Q: What is the target?

A: It is uL18, a protein of the large ribosomal subunit. Structures and outcomes here are all computed, not measured.

Q: These are the starting sequences.

Target: MKYTRKDSIIKRHRRVRKKVFGTSERPRLSVFRSNMHIYAQVIDDTKQHTLVAASTLEAEVKSTIKSGANCDASIQIGKLIAQRSLEKGIEKVVFDRGGNLYHGRVKALAEAAREAGLDF

Helical minibinder: GDEEYFEGLLATAEFYAENGNEEELEAVAEDFFEELKESKELSEEAVKRFREIVEKAGNSGEEYYKRLKELIQ

Predicted starting complex, target first:
Amino acid sequence: MKYTRKDSIIKRHRRVRKKVFGTSERPRLSVFRSNMHIYAQVIDDTKQHTLVAASTLEAEVKSTIKSGANCDASIQIGKLIAQRSLEKGIEKVVFDRGGNLYHGRVKALAEAAREAGLDF
Amino acid sequence: GDEEYFEGLLATAEFYAENGNEEELEAVAEDFFEELKESKELSEEAVKRFREIVEKAGNSGEEYYKRLKELIQ
Repeated sequence: MKYTRKDSIIKRHRRVRKKVFGTSERPRLSVFRSNMHIYAQVIDDTKQHTLVAASTLEAEVKSTIKSGANCDASIQIGKLIAQRSLEKGIEKVVFDRGGNLYHGRVKALAEAAREAGLDF
Repeated sequence: GDEEYFEGLLATAEFYAENGNEEELEAVAEDFFEELKESKELSEEAVKRFREIVEKAGNSGEEYYKRLKELIQ
């Protein structure tokens, strides 16, 4: 008979998202930076749930770098997000650079994550 | 855009709240509030997401919610 309102909203939400969409089987690796820090998340968009995250806010990372927003920090965050993802059995992601160009810090993070074993 | 930035901060906060990383949660919340002061614009979806994170964080979350309410009218 009638489709539920929640199911209809979920379908519209997916259409409104014109960018990268992650699933439970291939979640979305999202990256961004602030003036102070680099952040990475692995997100299941079907549940709006963050499965894994890593950032230069973490004390272990801060103690080993001079700046939270450079390429060296990006490499460390890329490795860390990949290691944490693999520990949770997440091997395949879809990469979401957002509005950032694929160069510099974003590229460094992505290449480090691939080298550490993430497939995307 | 600003919405993607806030979404990323909130997603990071959610992870730290769920894993009991209180020091990291506090740090990301401060970064969130600094950006909010400059933007002064917050979508209904972002407010809802912030509330959900606050509820997962327990006692610490009430302070963050109070601060959010002070920044918006």

Where do they meet?

A: On target strands carrying Phe32, Tyr39, Gln41 and Thr50 through Ser55, and loops carrying Ser34, Leu57 and Glu58. The binder mainly uses its first two helices. Below, swapped residues are the binder's and their contact partners are the target's.

Q: Take E24D with V47E. Glu24, in helix 2, rests against Glu58; Val47 has no lasting contact. Would this mutant bind better or worse?

A: Better, by prediction, so it becomes the working design. Asp24 remains near Glu58's like charge but hydrogen-bonds to Ala59's backbone, which may help. Glu47 makes no contact.

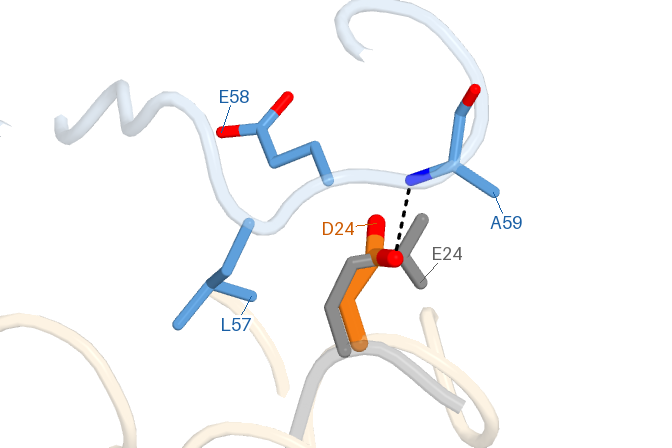
E24D beside Leu57, Glu58 and Ala59, with the old side chain gray, the new orange and target residues blue. The close-ups each come from a single predicted structure, whose polar contacts are dashed; the discussion ignores those that don't recur across predictions.

Q: In F15W with E45I, Phe15 of helix 1 covers Leu51, Val52 and Ala53, and Glu45 hydrogen-bonds to Gln48. What is the consequence?

A: Reduced predicted binding, so both are dropped. No reliable pose emerges to explain it.

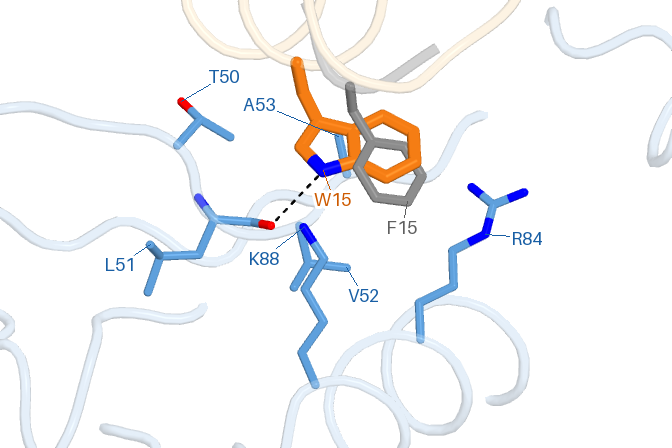
F15W near target Leu51, Val52 and Ala53.

Q: Now F15W joins N21R, where loop residue Asn21 has no regular partner. Is affinity gained or lost?

A: A gain is predicted, and both are kept. Trp15 hydrogen-bonds to Leu51's backbone and reaches Arg84, while Arg21 forms a salt bridge with Glu58 despite Arg84's nearby charge. Tryptophan's effect apparently depends on the accompanying swap.

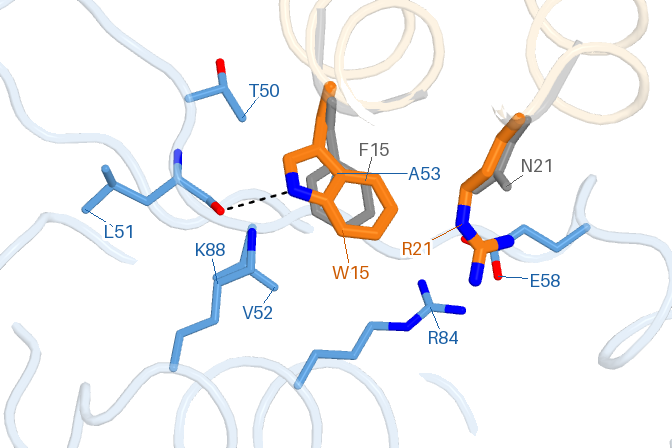
F15W and N21R with target Leu51, Glu58 and Arg84.

Q: W15M and R21K replace those two residues. Better or worse?

A: Far worse in the prediction, with no dependable pose. Methionine lacks the ring and its NH, and lysine offers fewer hydrogen bonds than arginine; either could matter.

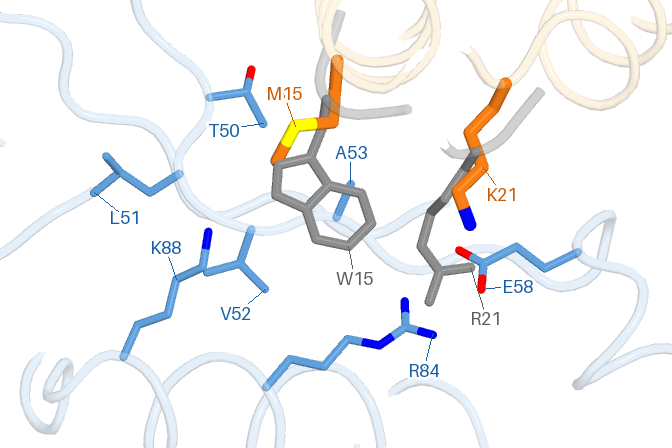
W15M and R21K with target Leu51, Glu58 and Arg84.

Q: What follows from A11N with K66R? Ala11 touches Gln41 and its backbone bonds to Thr50; Lys66 is off the interface.

A: Essentially unaltered predicted binding, so the working design stands. Asn11 still touches Gln41, though binder Glu14 loses its Thr50 bonds. Arg66 contacts nothing.

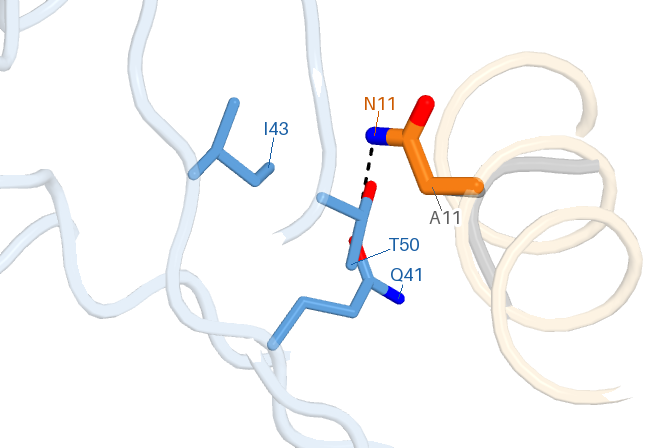
A11N near target Gln41, Ile43 and Thr50.

Q: D24Y and D31Y replace helix 2 aspartates bonded to Ala59 and Tyr39 respectively. Gain or loss?

A: A predicted loss. Tyr24 keeps its bond, and Tyr31 reaches Met36, His37 and Leu57 but gives up Tyr39. The added bulk may not repay that polar contact.

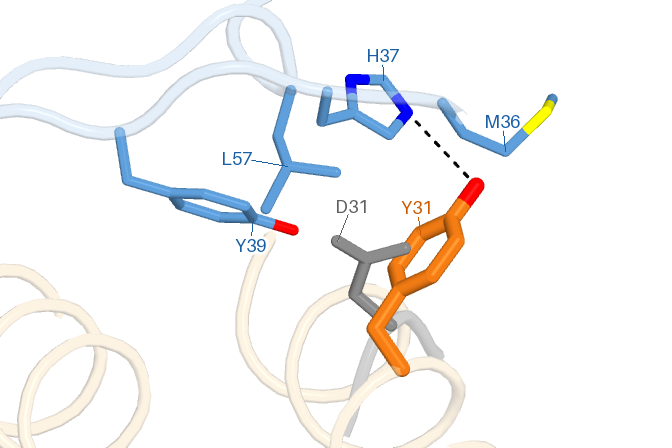
D31Y near target His37, Tyr39 and Leu57, with the old binder overlaid on the new pose.

Q: E14Q and W15L alter the residues bonded to Thr50 and Leu51. Better or worse?

A: Much worse, as modelled, and without a trustworthy pose. Losing tryptophan's broad ring is a plausible cause, though it isn't isolated.

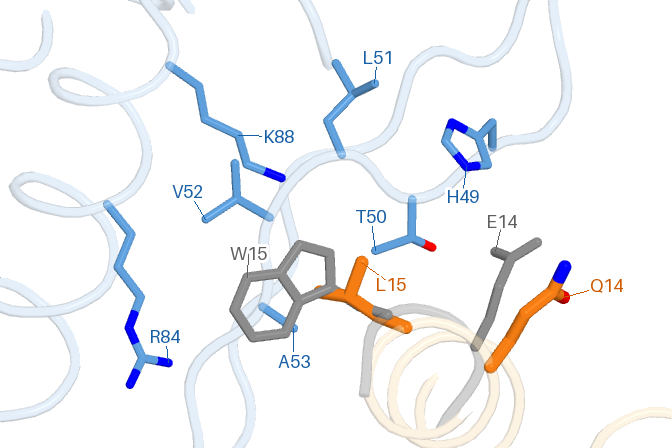
W15L and E14Q near target Thr50, Leu51 and Ala53.

Q: What about E4D with A11E? Glu4 grazes Gly98 and Gly99, and Ala11 sits against Gln41 and Thr50.

A: Binding is predicted to weaken. Asp4 only brushes Lys19, Glu11 fits loosely by Gln41, Ile43 and Thr50, and Thr50 loses bonds to the binder. A charge may suit position 11 poorly.

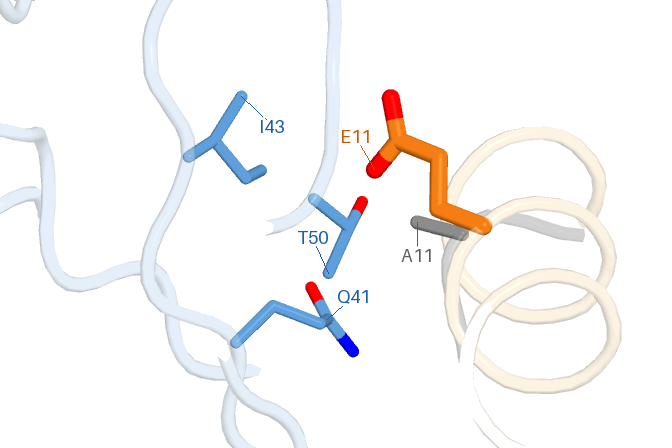
A11E near target Gln41, Ile43 and Thr50.

Q: For Y5S with V28Y, Tyr5 lies against Phe32 and Ser34, and Val28 against Leu57. Does affinity rise or fall?

A: It falls sharply in the prediction, and the pose moves. Ser5 retains only Phe32 and Tyr28 hardly reaches Leu57. Shrinking one side chain while enlarging the other probably spoils the fit.

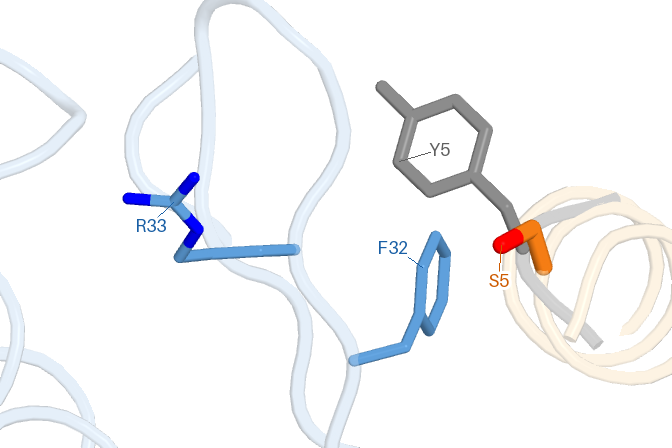
Y5S by target Phe32 and Arg33, with the old binder overlaid on the new pose.

Q: Consider E4D, T12S, E14D and Y16H. Glu4 skims Gly98 and Gly99, Thr12 bonds to Gln41, Glu14 to Thr50, and Tyr16 to Ser55 and Glu58. Better or worse?

A: Neither; the prediction is about level, and none is kept. Those hydrogen bonds go, perhaps offset by a salt bridge from Asp4 to Arg17 and new helix 2 contacts.

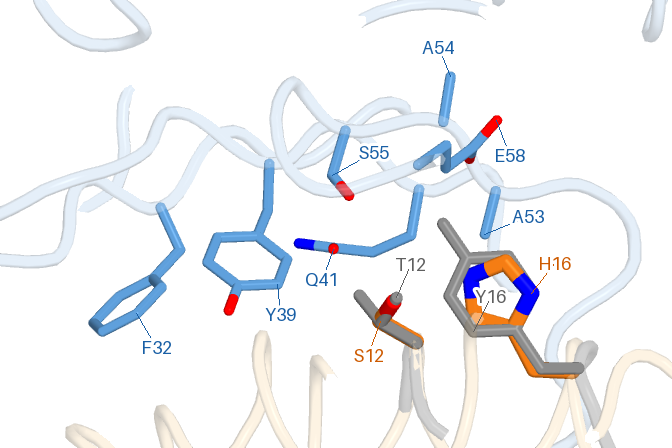
T12S and Y16H with target Tyr39, Gln41, Ser55 and Glu58.

Q: What do Y5L, L9M, L10N and A11N do together? Tyr5 and Leu9 share Phe32, Leu9 also meets Tyr39, Leu10 has no partner, and Ala11 meets Gln41 and Thr50.

A: They enhance predicted binding, and all carry forward. Leu5 keeps tyrosine's contacts, Met9 keeps Tyr39, Asn10 is free and Asn11 touches only lightly. Binder Glu14 lets go of Thr50, but Gly8's backbone bonds to Gln41 and helix 2 gains contacts, suggesting better overall seating.

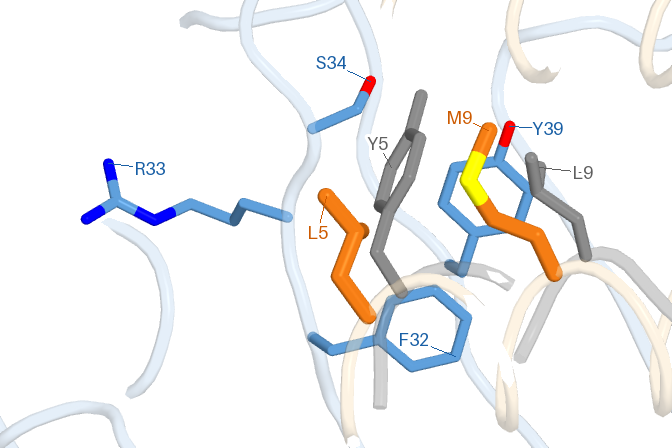
Y5L and L9M with target Phe32, Ser34 and Tyr39.

Q: R21V and D24E change the residues paired with Glu58 and Ala59. Gain or loss?

A: A computed loss. Val21 has no partner, and Glu24 misses Ala59 while staying near Glu58, probably leaving that repulsion uncompensated.

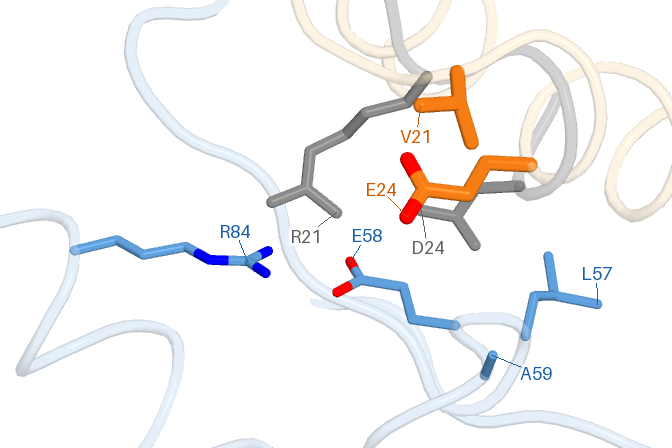
D24E and R21V with target Glu58, Ala59 and Arg84.

Q: In N11L with R21K, Asn11 brushes Gln41, Ile43 and Thr50, and Arg21 pairs with Glu58. Better or worse?

A: Predicted to be far worse. Leu11 settles on Ile43, but Lys21 forms no salt bridge, and binder Met9 leaves Tyr39. Positive charge alone seems insufficient at 21.

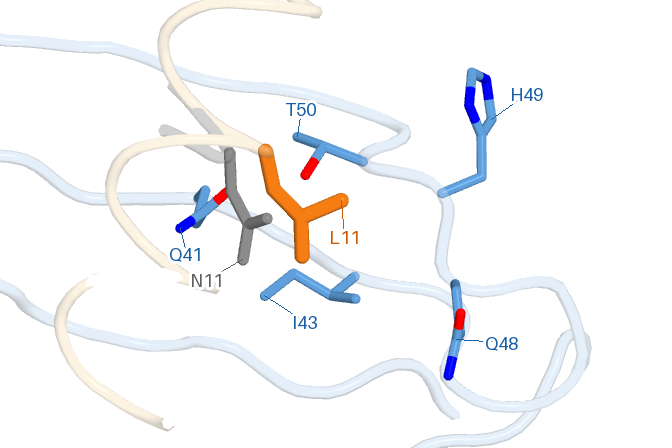
N11L near target Gln41, Ile43 and Thr50.

Q: What results from G8M with E18K? Gly8's backbone bonds to Gln41, and Glu18 to His49.

A: Weaker modelled binding. Lys18 keeps His49, while Met8 touches Phe32, Tyr39 and Gln41 but loses the backbone bond. Its bulk may prop the helix away.

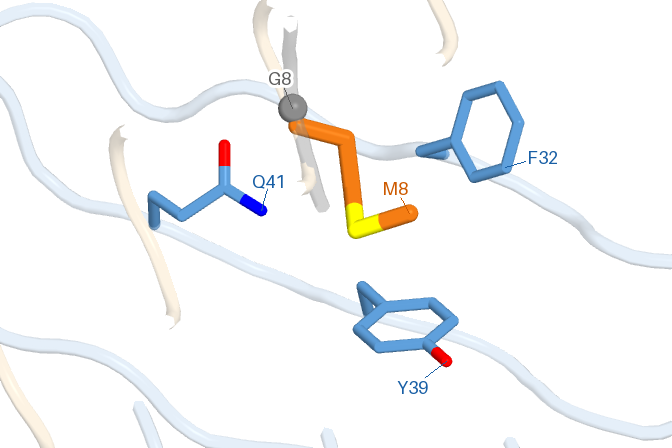
G8M against target Phe32, Tyr39 and Gln41.

Q: With E3K and E4R, Glu3 has no partner and Glu4 skims Gly99. Gain or loss?

A: Neither is predicted, so the working design stays. Lys3 remains free. Arg4 engages Asp96 and Ser30, but repulsion from Arg28 may cancel the benefit.

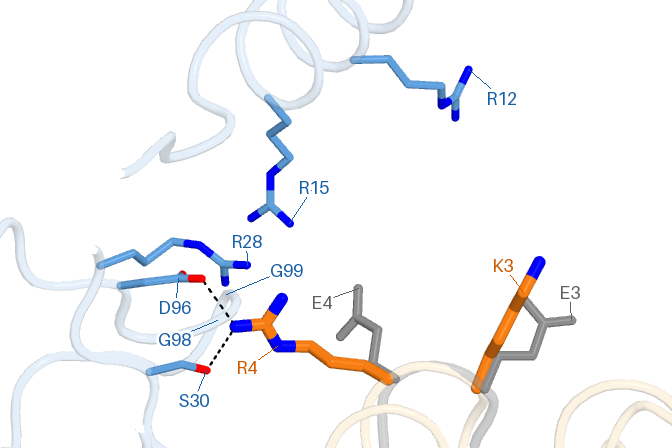
E4R and E3K near target Arg28, Ser30 and Asp96.

Q: For T12V with E45A, Thr12 touches Tyr39 and bonds to Gln41, while Glu45 now lacks a partner. Better or worse?

A: Better in the prediction, and both stay. Val12 nestles among Phe32, Tyr39 and Ala53, where a methyl probably suits the nonpolar surroundings more than a hydroxyl. Ala45 touches nothing.

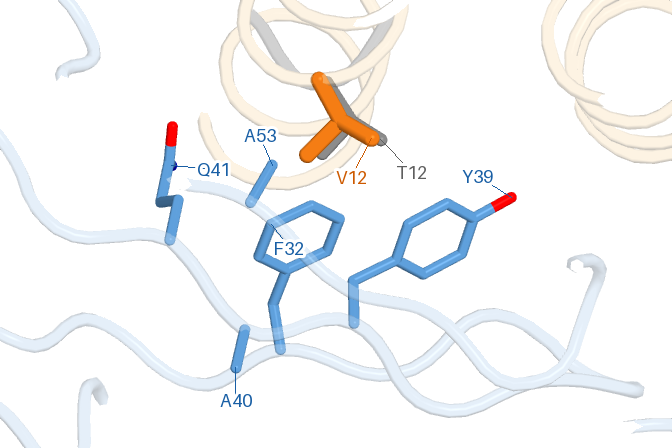
T12V among target Phe32, Tyr39 and Ala53.

Q: What about M9I with R21G? Met9 rests on Tyr39, and Arg21 now bridges to Glu58 and Glu60.

A: Greatly reduced predicted binding, with no reliable pose. Glycine cannot form those salt bridges, though isoleucine may also contribute.

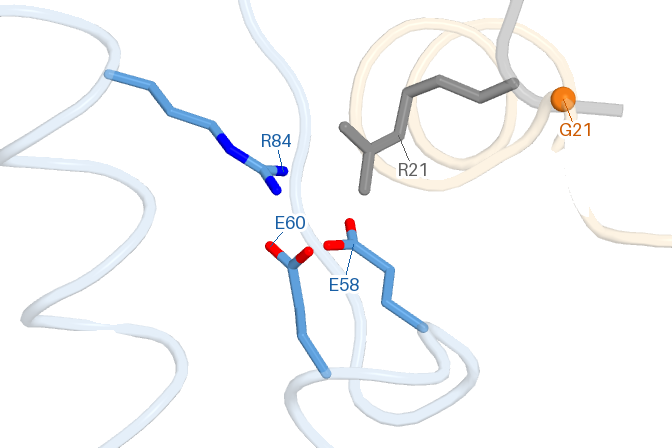
R21G near target Glu58, Glu60 and Arg84, with the mutant overlaid on the earlier design's pose.

Q: N10L and A57L replace residues in helices 1 and 3 with no lasting target contact. Gain or loss?

A: A predicted gain, and both are adopted. Neither leucine touches the target, so contacts offer little explanation; they might steady the binder's fold.

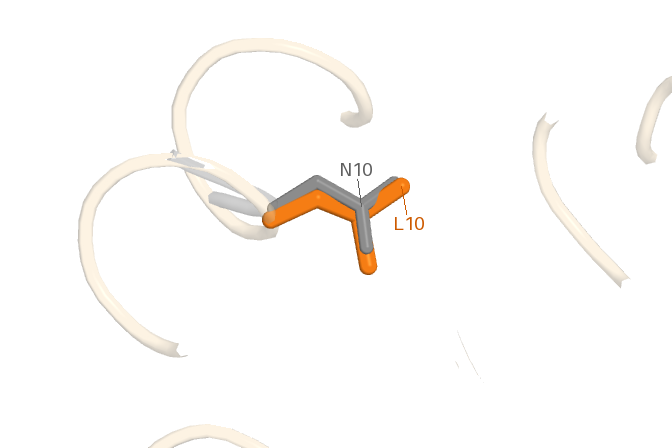
N10L, with no target residue close enough to draw.

Q: In D31W with E38K, Asp31 bonds to Ser34 and Tyr39, and Glu38 to Asn35. Better or worse?

A: Far worse by prediction. Trp31 lies against Met36, His37 and Leu57, Lys38 has no partner, and the pose shifts, parting binder Val12 from Tyr39. Losing those polar anchors is a likely cause.

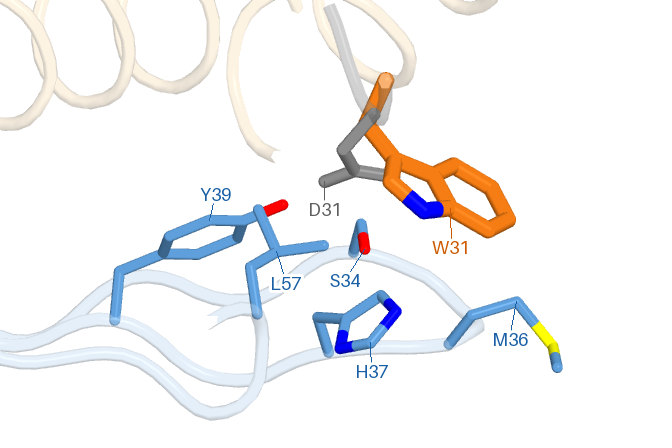
D31W near target Ser34, His37, Tyr39 and Leu57.

Q: Which design comes out best?

A: The working design after N10L and A57L, with a confidently modelled interface and predicted binding far above the start.

Its sequence: GDEELFEGMLNVAEWYAENGREEDLEAVAEDFFEELKESKELSEAAEKRFREIVEKLGNSGEEYYKRLKELIQ

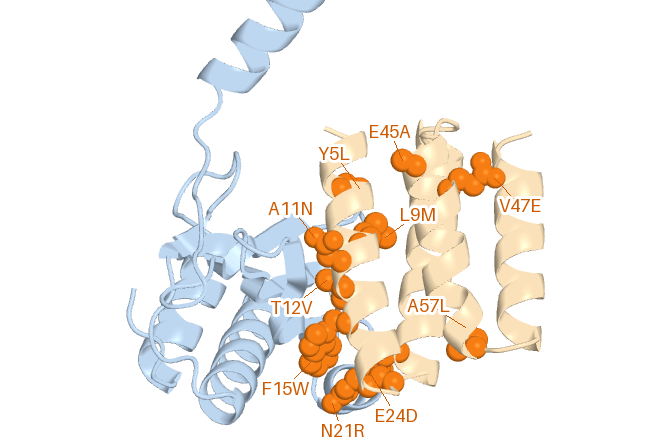
The final complex, target pale blue and binder pale orange, with side chains differing from the start as orange spheres.

Q: What does this target want from a binder?

A: The predictions favor nonpolar Leu5, Met9 and Val12 over the target's Phe32 and Tyr39, and Trp15 spanning Thr50 to Ala53 with a hydrogen bond to Leu51's backbone. Around the target's Glu58, they favor Arg21 for the salt bridge, Tyr16 for hydrogen bonding and short Asp24 bonded to Ala59. Small Ala27 and Val28 cover the target's Leu57, while Asp31, Glu35 and Glu38 bond to its Ser34, Asn35 and Tyr39.

They disfavor bulk at binder positions 8, 28 and 31, serine at 5, glutamate or leucine at 11, and giving up Trp15 or Arg21. Since the swaps come in groups, each of these preferences is an inference.